A proline in a surface loop of alkylmercury lyase from Mycobacteriales sat at the center of the site explored here. A nanobody rested against it with both its framework and its third binding loop, CDR3. All the structures were generated by a model, and every effect on binding was predicted from them rather than measured.

Target sequence: MMNLEILYVPGCPNAAVLDQRLRRAATGQPMELHIAHRVVEDVDRARVTGMAGSPTLLVDGRDPFAIPGQAPSLSCRLYPREDGGLDGAPSVAVLHEALFPLAARS

Starting nanobody: EVQLVESGGGLVQAGGSLRLSCAASGFTVSSYGMGWYRQAPGKQRVVVASIYPVGLTLYPDSVKGRFTISRDNAKNTVYLQMNSLKPEDTAVYYCAKADYPGGLEAHWGQGTQVTVSS

A model of the two together, with the target as the first chain:
């Protein structure tokens, strides 16, 4: 079982997009997912939870898209796409690699 | 213990190139977000290249097209290829590893000096 947390600000449309893409990324995998949605409304809570923009994904408590020096933020988070553009949530393919890196690379 | 050791800095004329290396130990570079930062005298440290664990890269406009971050997982090493260097690129360059939980902290190397003369 994999514990996922989606951290987001109220009214963020990309939280639902992230949830949908996570479920698609796990299709055909034997692992059960538990997806918790956590609303974050202020910078102090963003700091404590690790939200670096909305939405932020935690996989078993870790942000698989963390890069050095990122800050707690209530702003929209942008993720790089494979074609060089930006998106409000990672693609299904990128999420699959983030969720199943050992299984995909053994 | 996490260690990051930068090398490859030096003095170069404008228009030249340098390749920085960051030898990592205590963790696997492909499992974490990695980046290169620079700090010019009297200025704050700023990002010049990032690479996600999944391999996607990101650059600020000031270096896009001139700098390339890469990694060699067999050598557990991250590189920064810097082309078309300008005097404004003069800075100490730091390798950085994202840390957890949440990625808000970073491990930093000691830095390597890059000086671009006109």
């Amino acid at each position: 079982m994999m514990n996922l947390e989606i951290l987001y600000v109220p009214g963020c449309p990309n939280a639902a997009v992230l949830d949908q893409r996570l479920r698609r990324a796990a299709t055909g995998q034997p692992m059960e997912l538990h997806i918790a949605h956590r609303v974050v409304e202020d910078v102090d809570r963003a700091r404590v939870t690790g939200m670096a923009g909305s939405p932020t994904l935690l996989v078993d408590g870790r942000d698989p898209f963390a890069i050095p020096g990122q800050a707690p933020s209530l702003s929209c988070r942008l993720y790089p796409r494979e074609d060089g553009g930006l998106d409000g949530a990672p693609s299904v393919a990128v999420l699959h690699e983030a969720l199943f890196p050992l299984a995909a690379r053994s | 213990e996490v260690q990051l050791v930068e090398s490859g800095g030096g003095l170069v004329q404008a228009g030249g190139s340098l390749r920085l290396s960051c030898a990592a130990s205590g963790f696997t570079v492909s499992s974490y977000g990695m980046g290169w930062y620079r700090q010019a005298p009297g200025k704050q440290r700023v990002v010049v290249a990032s690479i996600y664990p999944v391999g996607l890269t990101l650059y600020p406009d000031s270096v896009k097209g001139r700098f390339t971050i890469s990694r060699d997982n067999a050598k557990n090493t991250v590189y920064l290829q810097m082309n078309s260097l300008k005097p404004e690129d003069t800075a100490v360059y730091y390798c950085a590893k994202a840390d957890y939980p949440g990625g808000l902290e970073a491990h930093w190397g000691q830095g390597t000096q890059v000086t671009v003369s006109s």

Numbering runs sequentially along each chain, not by an antibody scheme, which makes that proline the target's Pro68. Each candidate carried one edit and was compared with the baseline, the best design up to that point.

## Candidate 1: S50K

S50K, in CDR2, ranked lower than the starting design. The binder's Ser50 had rested against the target's Ile67, whereas the lysine version could not be placed reliably. A long, charged side chain probably fitted poorly beside that hydrophobic residue.

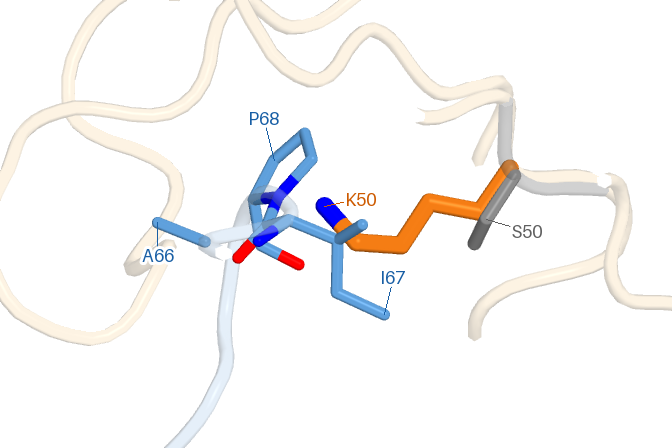
S50K is laid onto the earlier pose, with the old side chain in gray, the new one in orange and target residues Ala66, Ile67 and Pro68 in blue. Here and below, any dashes link polar atoms that lie close in one sampled model; only those that persist from model to model count as bonds in the text.

## Candidate 2: G33P

In CDR1, G33P brought a predicted loss. The binder's Gly33 had grazed the target's Ala66, Ile67 and Pro68, and with proline no convincing complex emerged. Proline adds bulk and restricts the backbone, and either could have been responsible.

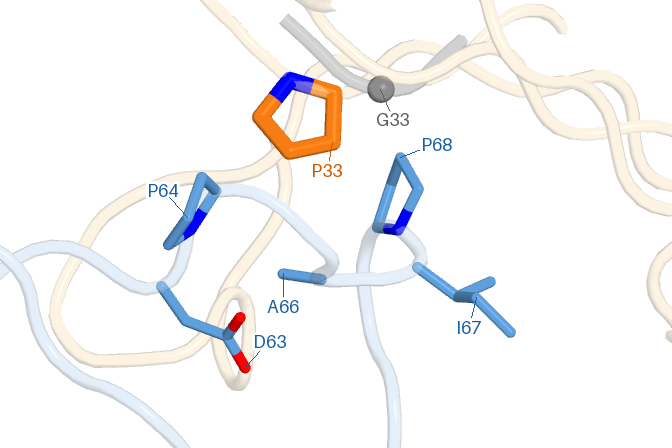
G33P is shown with target residues Asp63, Pro64, Ala66, Ile67 and Pro68.

## Candidate 3: G33A

G33A also ranked worse. Adding just a methyl group where glycine had skimmed the target loop left the binder's placement uncertain. Together with the proline result, this suggested that the position needed either glycine's small size or its backbone freedom.

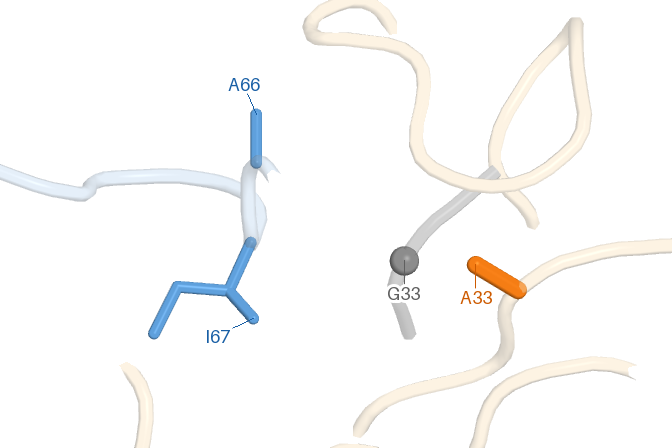
G33A appears beside the target's Ala66 and Ile67.

## Candidate 4: G103E

The CDR3 edit G103E ranked lower, so the starting design remained the baseline. The binder's Gly103 had only brushed the target's Ala66, Ile67 and Gln70. The glutamate version had no dependable pose, which left the cause unclear.

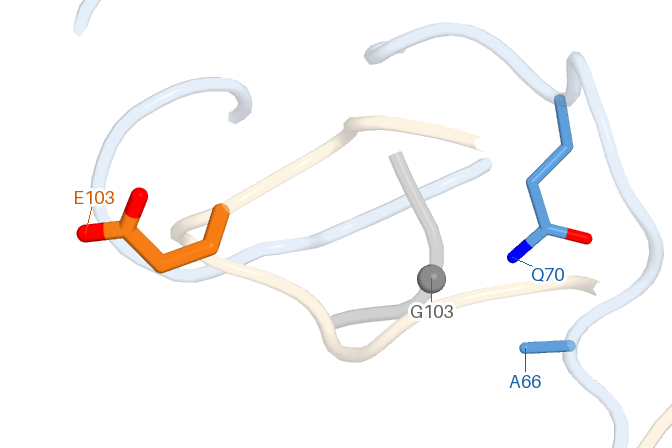
G103E is laid onto the earlier pose near the target's Ala66 and Gln70.

## Candidate 5: L104F

L104F, also in CDR3, ranked higher and became the baseline. The binder's Leu104 had lain against the target's Arg47, Gly50, Gln70, Ala71 and Pro72. Phenylalanine kept those neighbors and also reached Met51 and Ala52 on the target. Its broad, flat ring probably covered this patch more fully than leucine's branched chain could.

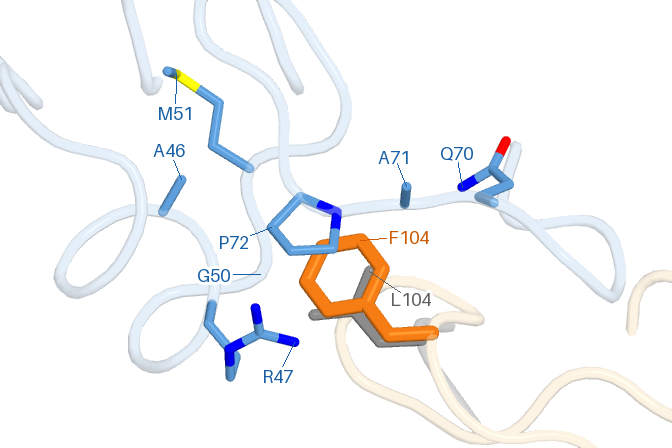
L104F is shown among target residues including Arg47, Gly50, Met51 and Pro72.

## Candidate 6: F104I

F104I produced a large predicted loss. The ring had spanned the target segments around Gly50 and Ala71, but isoleucine gave no trustworthy pose. Hydrophobicity alone was apparently insufficient: isoleucine is shorter than phenylalanine and, unlike leucine, branches right next to the backbone.

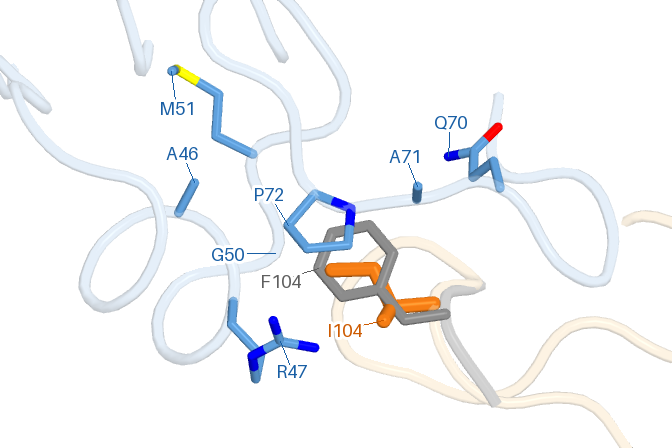
F104I is drawn with the target's Arg47, Gly50, Met51 and Ala71.

## Candidate 7: F104N

With F104N, the design ranked far worse. Phenylalanine's broad contact gave way to a complex that could not be modelled with confidence. A small, polar amide was probably a poor substitute for a ring lying against the target's glycine, alanine and proline surfaces.

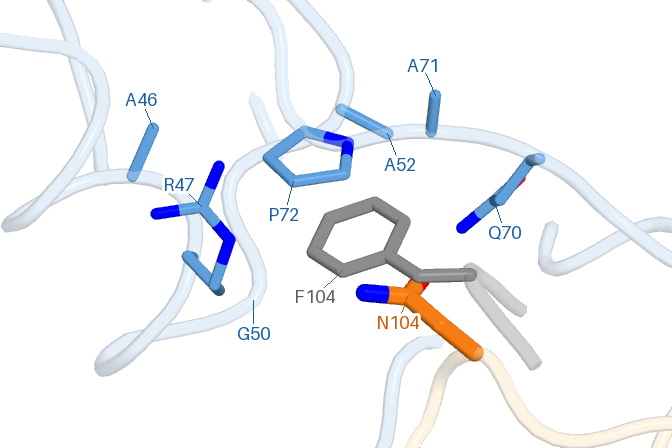
F104N appears with the target's Arg47, Gly50, Ala52 and Pro72.

## Candidate 8: Y52W

Back in CDR2, Y52W ranked far lower. The binder's Tyr52 had nestled against the target's Phe65, Ile67 and Pro80, while the tryptophan version found no clear position. Both residues are aromatic, so the larger double ring may simply have been the wrong shape for this hydrophobic patch.

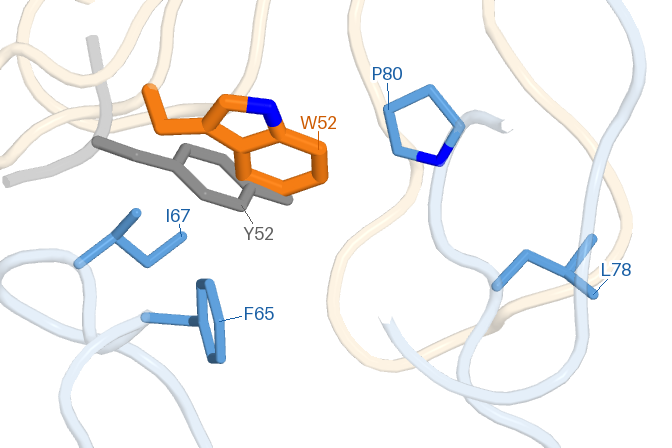
Y52W is shown beside the target's Phe65, Ile67, Leu78 and Pro80.

## Candidate 9: F104Y

F104Y ranked about level with the baseline, and phenylalanine stayed. Tyrosine held on to the target's Arg47, Ala71 and Pro72 but gave up Gly50, Met51, Ala52 and Gln70. Elsewhere, the binder's Leu58 lost contact with the target's Pro80. That the ranking held suggested the aromatic ring mattered more than its exact set of neighbors.

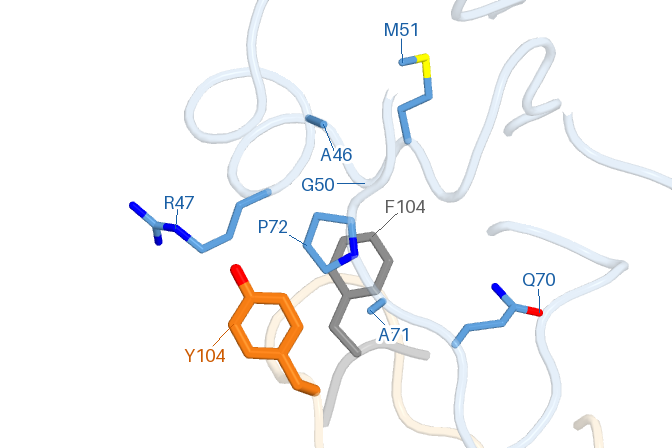
F104Y is drawn among target residues including Arg47, Met51, Ala71 and Pro72.

## Candidate 10: G103L

G103L gave a predicted gain and was carried forward alongside L104F. In the baseline, the binder's Gly103 had formed backbone-to-backbone hydrogen bonds with the target's Gly69 and Gln70. Leucine made no consistent contact with the target, and the binder's Leu58 came away from the target's Pro80.

These contacts did not explain the gain. Leucine may have influenced the shape of CDR3 in a way glutamate did not, although glutamate was tried on an earlier baseline.

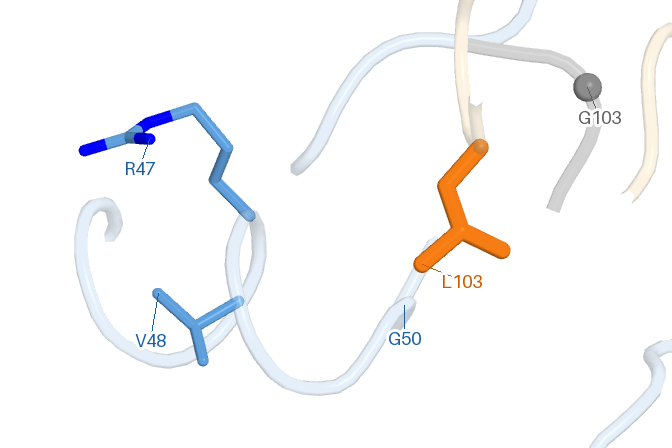
G103L is shown near the target's Arg47, Val48 and Gly50, with the old binder laid onto the new pose.

## Candidate 11: Y52H

A large predicted loss followed Y52H. Like tyrosine, histidine touched the target's Phe65, Ile67 and Pro80, and it added a hydrogen bond to the Phe65 backbone. The binder's Pro53, Val54 and Leu58 also gained contacts with the target's Pro64, Phe65 and Pro80, respectively.

The extra contacts were thus no guide to the outcome. Perhaps the smaller, more polar ring covered this hydrophobic surface less well, since a new hydrogen bond need not repay the cost of taking a polar group out of water.

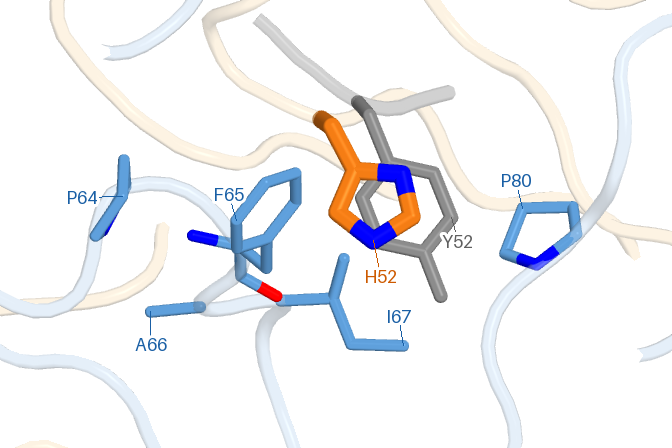
Y52H appears with target residues including Phe65, Ile67 and Pro80.

## Candidate 12: F104V

F104V ranked far lower than the baseline. Where phenylalanine had stretched from the target's Arg47 to Pro72, valine yielded no reliable arrangement. As with isoleucine, a short side chain that branches early probably could not cover the patch.

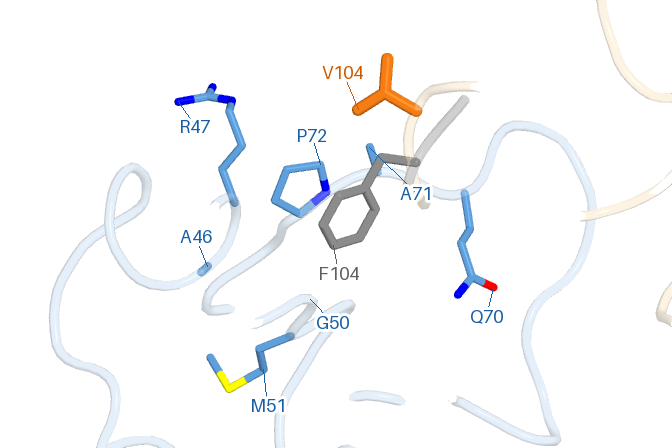
F104V is shown with the target's Arg47, Gly50, Gln70 and Pro72.

## Candidate 13: P53I

P53I, in CDR2, ranked better and joined the baseline. By this stage the binder's Pro53 had only a glancing contact with the target's Pro64 and Ala66, whereas isoleucine settled against Pro64. Closer hydrophobic packing was a plausible cause, though removing proline's backbone constraint may also have helped.

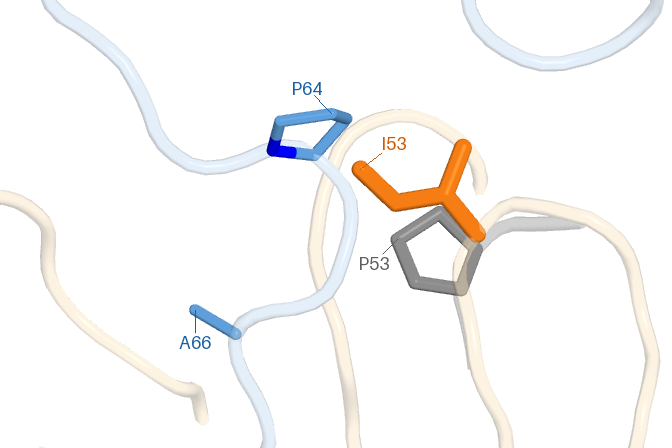
P53I is drawn beside the target's Pro64 and Ala66.

## Candidate 14: G102P

G102P, in CDR3, left the ranking essentially unchanged and was not kept. Glycine had brushed the target's Arg47, and proline extended that light touch to Val48 and Gly50. The binder's Leu56 picked up the target's Glu82, while the binder's Tyr32 lost the target's Arg62. These shifts may have offset one another or mattered little.

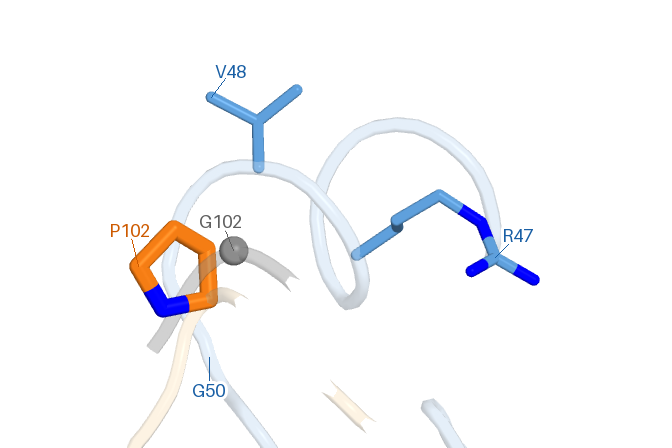
G102P appears near the target's Arg47, Val48 and Gly50.

## Candidate 15: Y52T

Y52T ranked far worse. Threonine still met the target's Phe65 but no longer reached Ile67 or Pro80, probably because it was too short to replace the ring. New contacts from the binder's Val54, Leu58 and Ala106 to the target's Phe65, Pro80 and Pro68, respectively, did not compensate.

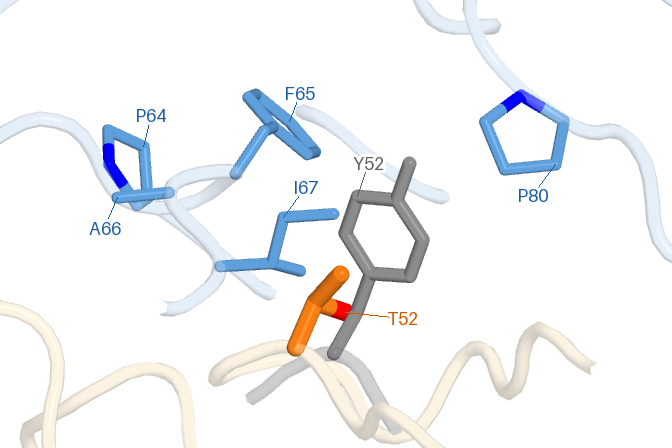
Y52T is shown among target residues including Phe65, Ile67 and Pro80.

## Candidate 16: I51F

The CDR2 edit I51F led to a large predicted loss. The binder's Ile51 had made only faint contact with the target's Ile67, and the phenylalanine version could not be positioned with confidence. This residue usually points into a nanobody's core, so the larger ring may have disturbed the support for the neighboring Tyr52.

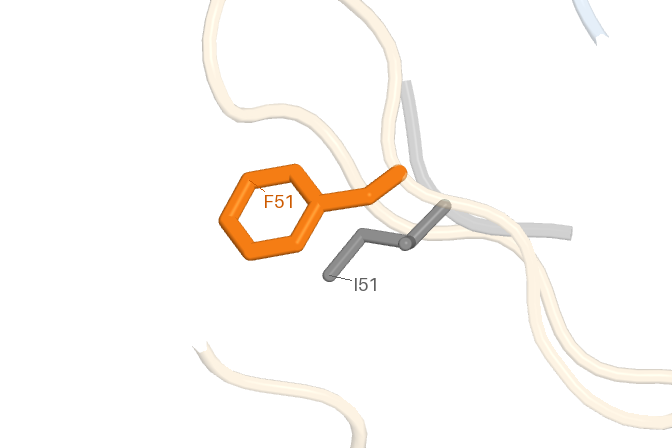
I51F is shown with no target residue close enough to draw.

## The resulting design

The best design was candidate 13, combining L104F, G103L and P53I. It ranked far higher than the start, and its interface was predicted with moderate confidence.

Final nanobody: EVQLVESGGGLVQAGGSLRLSCAASGFTVSSYGMGWYRQAPGKQRVVVASIYIVGLTLYPDSVKGRFTISRDNAKNTVYLQMNSLKPEDTAVYYCAKADYPGLFEAHWGQGTQVTVSS

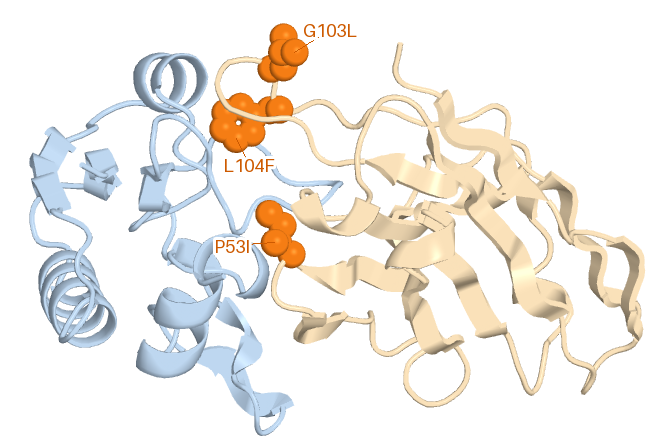
The final complex shows the target in pale blue and the binder in pale orange, with the side chains changed by P53I, G103L and L104F as orange spheres.

## What this target wants

The predictions favored two aromatic anchors on the binder. Tyr52 covered the target's Phe65, Ile67 and Pro80, and ranked far above tryptophan, histidine and threonine. Position 104 lay between the target's Arg47 and Pro72, where phenylalanine ranked above leucine and about level with tyrosine. Beside these anchors, isoleucine was favored at 53, against the target's Pro64, and leucine at 103, for reasons the contacts did not reveal.

Small binder residues, including Ser50, Ala96 and Ala98, lined the target's Ala66 to Pro68 stretch. The binder's Tyr37 and Tyr100 formed hydrogen bonds to the target backbone at Gly69 and Asp63, respectively, although neither tyrosine was tested by an edit.

On the binder, the predictions argued against replacing Gly33 or Tyr52, placing lysine at 50 or glutamate at 103, enlarging Ile51 to phenylalanine, or trading the ring at 104 for isoleucine, valine or asparagine.